# Side-chain changes in a minibinder against a Streptomyces WXG100 protein

The target is a WXG100 family type VII secretion target from Streptomyces.

Target sequence: MGSYNFDAAQILSQQLTQLEWKLKWLAGVRAQQRRALLGDETSDNWSGPKRHAFEQEFQRGQMALEQLAASAQQTKREVDKATAQARLQG

Starting binder sequence: QNARIAKDLKRLIKAFGDILEIMEAEEDKGDDDDFDKWWIGEIIEIFMKIIKTFAKVINAKDKEKEKS

Predicted complex (target, then binder):
Amino acid sequence: MGSYNFDAAQILSQQLTQLEWKLKWLAGVRAQQRRALLGDETSDNWSGPKRHAFEQEFQRGQMALEQLAASAQQTKREVDKATAQARLQG
Amino acid sequence: QNARIAKDLKRLIKAFGDILEIMEAEEDKGDDDDFDKWWIGEIIEIFMKIIKTFAKVINAKDKEKEKS
Repeated sequence: MGSYNFDAAQILSQQLTQLEWKLKWLAGVRAQQRRALLGDETSDNWSGPKRHAFEQEFQRGQMALEQLAASAQQTKREVDKATAQARLQG
Repeated sequence: QNARIAKDLKRLIKAFGDILEIMEAEEDKGDDDDFDKWWIGEIIEIFMKIIKTFAKVINAKDKEKEKS
């Protein structure tokens, strides 16, 4: 009764999946909102340095969201692997 | 195995901190940031649940006695 907490590990795996989905959904919503702005308003009003700074800032946010989602998936895989190994050893 | 999961969670916390910094920098441009604040709150809530559940996985016996 003190080896491996299968109940907590199963909940953790489900929570990591939920986190991954929420992060991917947020990144998609931000990308759609930002693409609509850039596609319509990147004509004569944007200058090179300001446009580049804006694009870099947006890409940093997208990269951070995607990295977090990937890390959640990787952590879930490690949790599931630890659970499977615990079952094999009894 | 628990050490690897702890490392991955540390990476998650760092990545979330980076998102908070980016969104704070974007706050100066947005008039209505209620949508971003709502999503940040949702992510914080589930992140806290994940940390709490992981603590149960790695410290089930020790944490029971030190709860206060």

All structures are predicted, and all shifts in binding come from a computational assessment of them, not from measurement.

## The central face of the binder's helices

Trial 1 applies Leu12Phe/Ile46Asp/Ile50Glu to the starting binder, the first baseline. In helix 1, Leu12 rests against target Leu68, Ser71 and Ala72. In helix 2, Ile46 meets target Gln18 and Leu19, and Ile50 meets target Leu12, Gln15, Leu16 and Leu19. The result is a large predicted loss, and the changes are dropped. The binder cannot be placed reliably, so its new contacts are unknown. Burying carboxylates among leucines is probably costly, though the bulkier ring may also contribute.

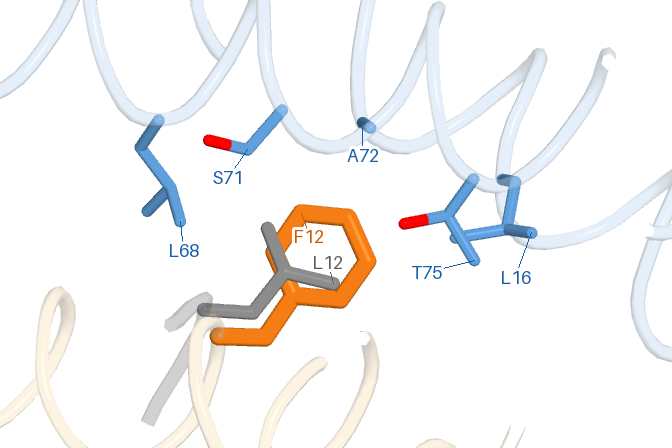
Binder Leu12Phe beside target Leu68, Ser71 and Ala72, with the old side chain gray, the new one orange and target residues blue. Only one of the repeated predictions is pictured each time, with dashes for its possible hydrogen bonds; a bond that most other predictions lack is treated as absent in the text.

Trial 2 makes the single change Ile19Phe in helix 1, where isoleucine touches target Ala64, Leu65 and Leu68. The variant is a better predicted binder and becomes the baseline. The ring keeps target Leu65 and Leu68 and reaches target Leu26, while binder Met23 comes against target Gly61. A larger nonpolar side chain appears to fill the space between these target helices more fully.

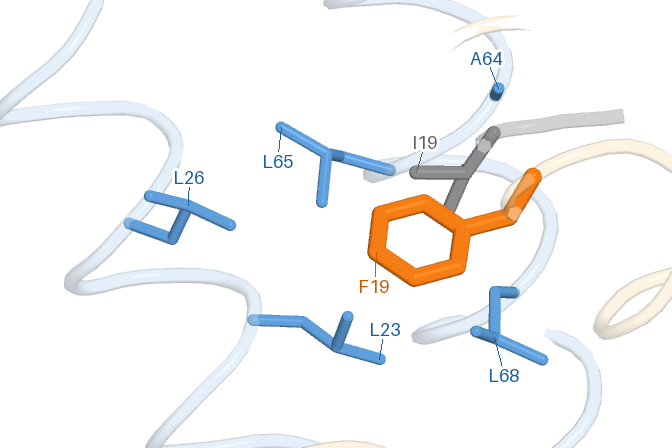
Binder Ile19Phe among target Leu23, Leu26, Ala64, Leu65 and Leu68.

Trial 3 tests Lys61Leu, late in helix 2, where lysine has no consistent target partner. Predicted binding is essentially unchanged, and the baseline stands. The leucine reaches target Tyr4, but binder Ile5 loses target Val79. The added contact may be too peripheral to matter, or may be offset by that loss.

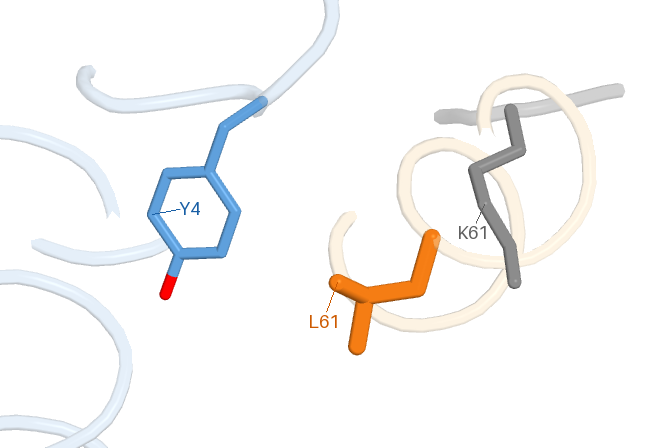
Binder Lys61Leu near target Tyr4, with the old binder superimposed on the new pose.

Trial 4 introduces Leu12Ala in helix 1, at a leucine lying against target Ser71 and Ala72. The calculation disfavors it, and leucine is retained. Alanine only grazes target Leu68 and Ser71, and binder Phe19 shifts from target Leu68 toward Gly61 and Ala64. The longer side chain probably both covers this patch and helps seat the nearby ring.

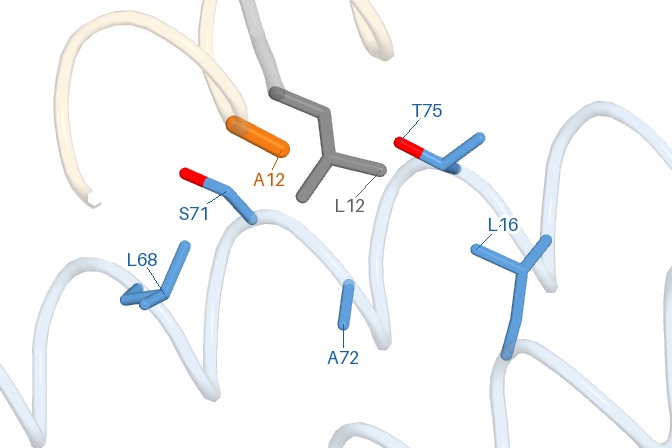
Binder Leu12Ala facing target Leu68, Ser71, Ala72 and Thr75.

Trial 5 combines Ala15Ile/Lys49Gly/Ala60Ile. Binder Ala15, in helix 1, contacts target Leu68, while Lys49 and Ala60, in helix 2, merely brush target Gln15 and Ser3, respectively. The set is predicted to be tolerated, without benefit, and is not kept. Ile15 adds target Gln67, Gly49 remains marginal, and Ile60 finds no steady partner. Extra nonpolar bulk seems to offer little here, although a helix-weakening glycine could mask a small benefit.

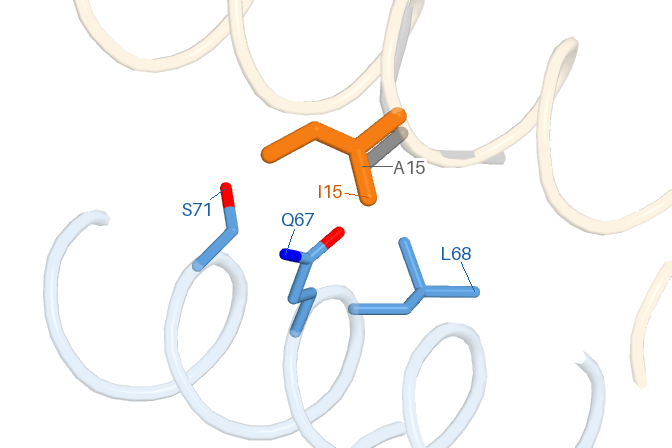
Binder Ala15Ile alongside target Gln67, Leu68 and Ser71.

## Helix 2 and the connecting loop

Trial 6 makes Ile50Leu/Val57Ala/Glu64Leu along helix 2. Binder Ile50 sits among target Leu12, Gln15, Leu16 and Leu19, Val57 covers target Tyr4, Ala8 and Ala9, and Glu64 skims target Ser3. This is a much poorer predicted binder and is discarded. Leu50 keeps the same partners, Ala57 only brushes target Asn5 and Ala8, and Leu64 has no stable contact. Binder Phe54 also loses target Leu12. Uncovering the target's N-terminal patch at binder position 57 is a plausible cause, but is not tested alone.

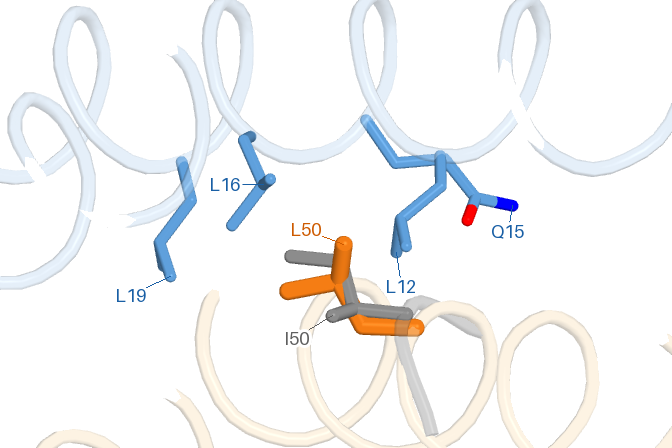
Binder Ile50Leu among target Leu12, Gln15, Leu16 and Leu19.

Trial 7 tests Asp8Ala/Phe35Leu/Ile50Leu. Binder Asp8, in helix 1, touches target Thr75 and the like-charged Glu78. In helix 2, Phe35 touches target Val29 and Ile50 occupies its leucine-rich site. The calculation finds little difference, so the baseline stays. Ala8 keeps both neighbors and forms a backbone hydrogen bond with target Thr75, Leu35 only grazes target Gln33, and Leu50 retains its partners. Leucine thus seems acceptable at position 50, which points to the other changes in trial 6.

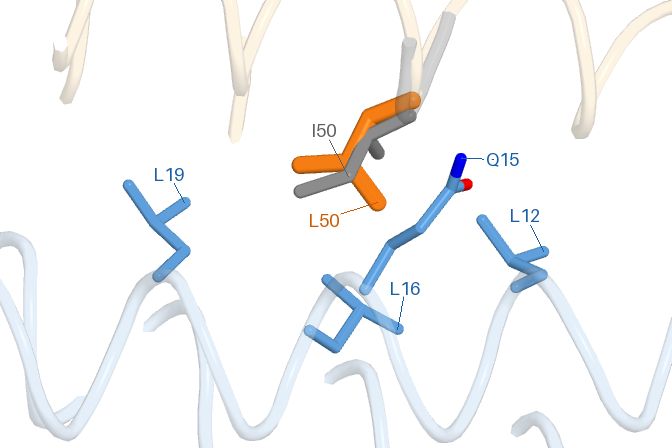
Binder Ile50Leu in trial 7, with target Leu12, Gln15, Leu16 and Leu19.

Trial 8 introduces Ile22Val/Asp36Gln/Val57Phe. Binder Ile22, in helix 1, meets target Arg60 and Ala64. In helix 2, Asp36 lightly touches target Gln33 and Val57 covers target Tyr4, Ala8 and Ala9. A predicted gain makes this the new baseline. Val22 and Phe57 keep their predecessors' partners, Gln36 brushes target Leu26 and Arg30, and binder Phe35 gains target Trp25. A phenyl ring may cover the small alanines and the tyrosine better than valine does, though the gain belongs to the whole set.

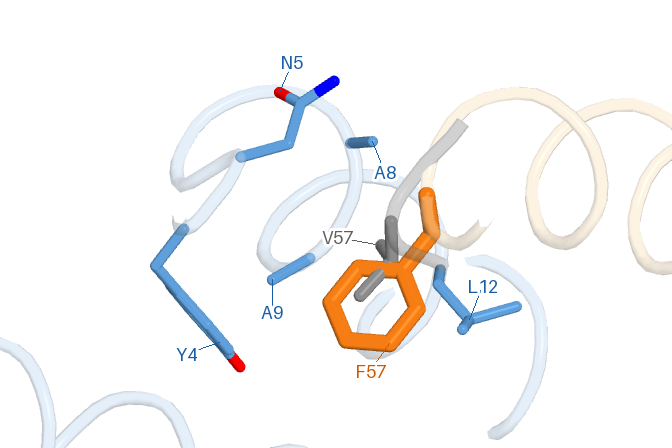
Binder Val57Phe beside target Tyr4, Asn5, Ala8, Ala9 and Leu12.

Trial 9 makes Ile46Leu midway along helix 2, where isoleucine contacts target Gln15, Gln18, Leu19 and Lys22. The change is predicted to be neutral and is not carried forward. Leucine touches the same residues, suggesting that this site accepts either branching pattern in a nonpolar side chain of this size.

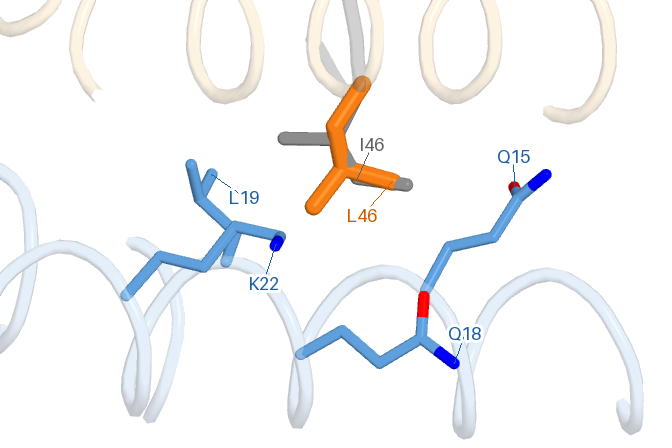
Binder Ile46Leu facing target Gln15, Gln18, Leu19 and Lys22.

Trial 10 combines Asp31Leu/Asp33Thr/Trp39Gln. In the binder's loop, Asp31 has no regular partner and Asp33 skims target Gln33. Trp39, in helix 2, lies against target Lys22, Trp25 and Leu26 and hydrogen-bonds to that lysine's backbone. The set is predicted to be advantageous and joins the baseline. Gln39 hydrogen-bonds to target Lys22 and keeps Trp25 and Leu26 as neighbors, Leu31 grazes target Phe54, and Thr33 makes no lasting contact. Glutamine may suit this partly polar site, or the removal of loop charges may help; the trial cannot separate these effects.

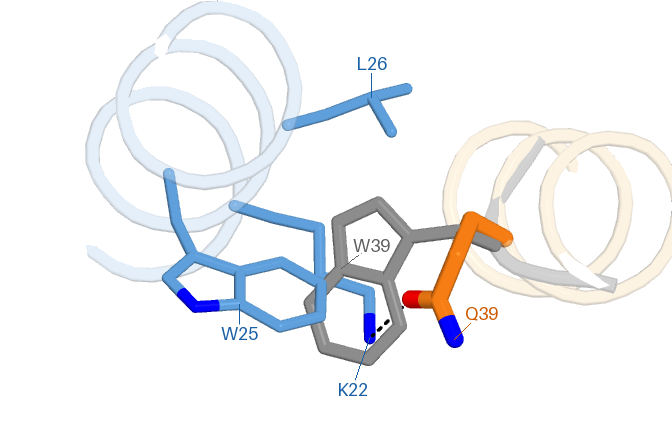
Binder Trp39Gln next to target Lys22, Trp25 and Leu26.

## Helix 1 and the interface rim

Trial 11 applies Arg4Lys/Ala15Lys/Glu42Asp. Binder Arg4 lies near the like-charged target Lys81, Ala15 touches target Leu68, and Glu42, in helix 2, forms a salt bridge with target Lys22. There is no clear predicted gain or loss, and the baseline holds. Lys15 adds a hydrogen bond to target Gln67, while Lys4 and Asp42 preserve the existing charge pairings. The new bond probably competes with water and so adds little.

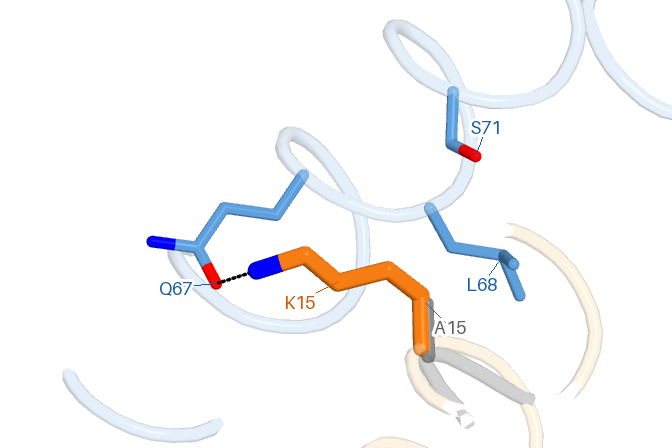
Binder Ala15Lys near target Gln67, Leu68 and Ser71.

Trial 12 tests Leu12Ala/Glu26Leu/Phe35Leu. Binder Leu12 contacts target Leu68, Ser71 and Ala72, with a backbone hydrogen bond to the serine. Glu26, late in helix 1, forms a salt bridge with target Arg30, and Phe35 meets target Trp25 and Val29. The calculation strongly disfavors the set, which is dropped. Ala12 retains only glancing contacts, binder Leu26 trades the salt bridge for target Phe54, Glu57 and Phe58, and Leu35 loses target Trp25. As in trial 4, binder Phe19 leaves target Leu68. The missing ion pair and aromatic contact may compound the cost of shortening position 12.

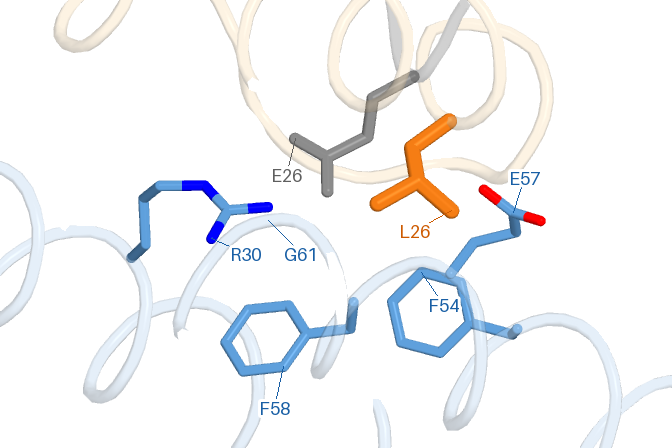
Binder Glu26Leu among target Arg30, Phe54, Glu57 and Phe58.

Trial 13 introduces Ile5Phe/Phe19Gln/Phe35Leu. Binder Ile5, early in helix 1, touches target Glu78 and Val79, Phe19 touches target Leu65 and Leu68, and Phe35 touches target Trp25 and Val29. The combination is predicted to be damaging and is set aside. Phe5 keeps the same partners, but Gln19 exchanges the leucines for target Ala64, and Leu35 again loses target Trp25. A polar amide in the leucine-lined site is the likeliest cause, consistent with trial 2, although the other changes may share the cost.

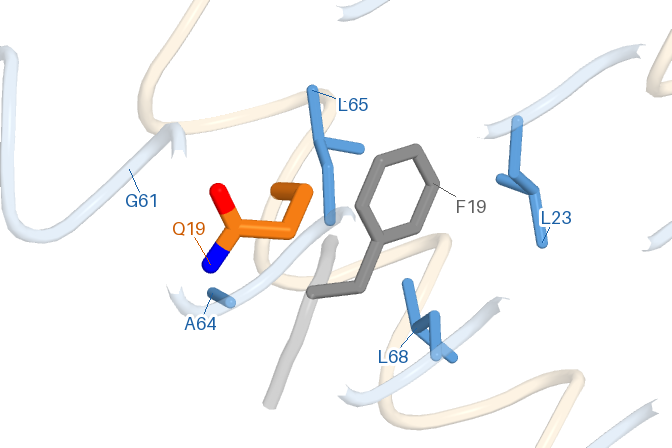
Binder Phe19Gln facing target Leu23, Ala64, Leu65 and Leu68.

Trial 14 makes Asp8Ala alone, at a binder aspartate that rests on target Thr75 close to target Glu78. Predicted binding stays about level, and aspartate remains in the baseline. Alanine keeps the threonine contact, adds a backbone hydrogen bond to it and removes the like-charge pairing. That repulsion is presumably weak, perhaps because solvent screens it.

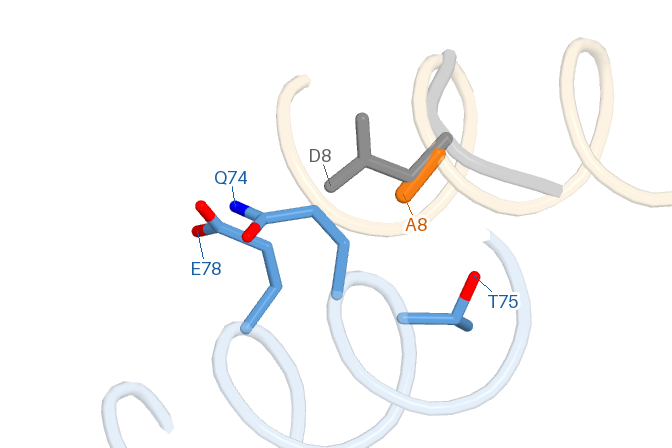
Binder Asp8Ala beside target Gln74, Thr75 and Glu78.

Trial 15 combines Ile46Leu/Ala60Pro/Lys61Leu in helix 2. Binder Ile46 contacts target Leu19 and Lys22, whereas Ala60 and Lys61, at the rim, have no steady partners. The changes are predicted to be tolerated, leaving the baseline in place. Leu46 meets target Gln15, Gln18 and Leu19, and neither Pro60 nor Leu61 engages the target consistently. Proline usually disrupts a helix, but may matter little beyond the main contact surface.

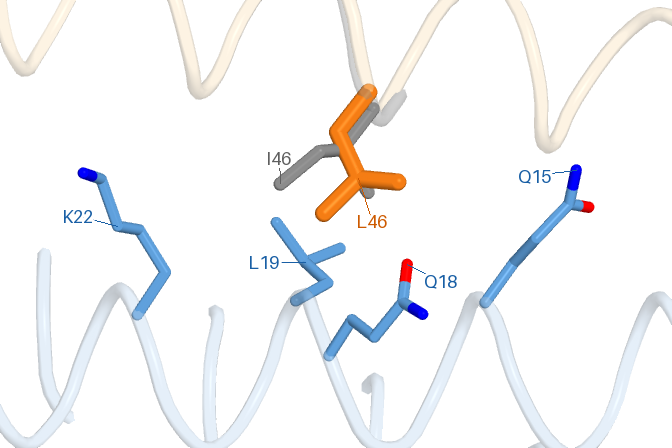
Binder Ile46Leu in trial 15, with target Gln15, Gln18, Leu19 and Lys22.

Trial 16 applies Ala15Lys/Ala25Asp/Lys61Leu. Binder Ala15 touches target Leu68, while Ala25 in helix 1 and Lys61 in helix 2 lack regular contacts. The calculation favors neither design, and the baseline is kept. Lys15 hydrogen-bonds to target Gln67, Leu61 reaches target Tyr4, and Asp25 forms a salt bridge with target Arg60 but also approaches target Glu57. These charge effects may cancel, and the other additions again appear to count for little.

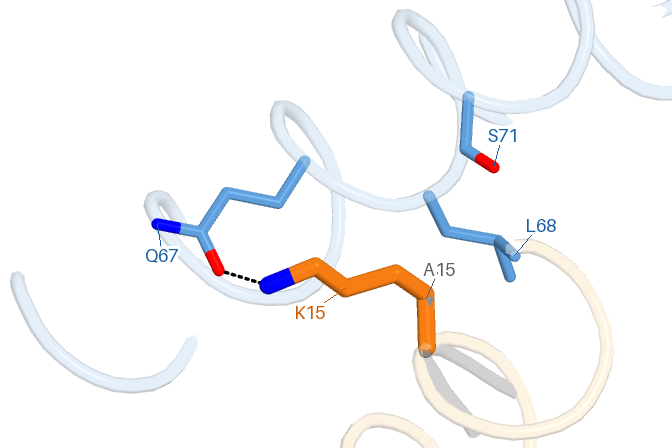
Binder Ala15Lys in trial 16, with target Gln67, Leu68 and Ser71.

## The interface as a whole

The best design is the baseline from trial 10, a far better predicted binder than the start, with a confidently modelled interface. It carries Ile19Phe/Ile22Val/Asp31Leu/Asp33Thr/Asp36Gln/Trp39Gln/Val57Phe.

Final binder sequence: QNARIAKDLKRLIKAFGDFLEVMEAEEDKGLDTDFQKWQIGEIIEIFMKIIKTFAKFINAKDKEKEKS

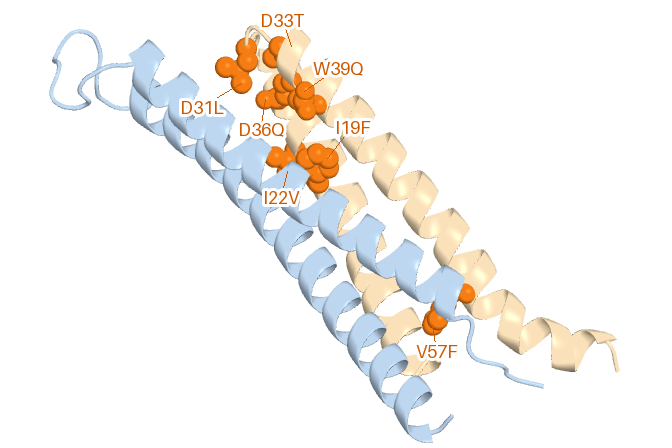
The final complex, with the target pale blue, the binder pale orange and side chains that differ from the start shown as orange spheres.

The predictions favor a binder whose two helices present a well-filled nonpolar face. The firmest evidence, from single changes, supports phenylalanine at binder position 19, against target Leu65 and Leu68, and leucine at position 12, against target Ser71 and Ala72. Positions 46 and 50 accept isoleucine or leucine around target Leu19. Combined changes suggest a large aromatic residue at position 57, over target Tyr4, Ala8 and Ala9.

Toward the loop, the favored design mixes polar and nonpolar contacts: binder Glu26 pairs with target Arg30, Gln39 and an acidic residue at position 42 engage target Lys22, and Phe35 covers target Trp25 and Val29. None of these is tested alone.

The calculation disfavors alanine at binder position 12, as well as sets that put acids at 46 and 50, glutamine at 19 or alanine at 57. New rim contacts from positions 15, 25 and 61, and removal of the charge at position 8, bring no clear predicted gain. Above all, the predictions favor keeping the central side chains large and nonpolar.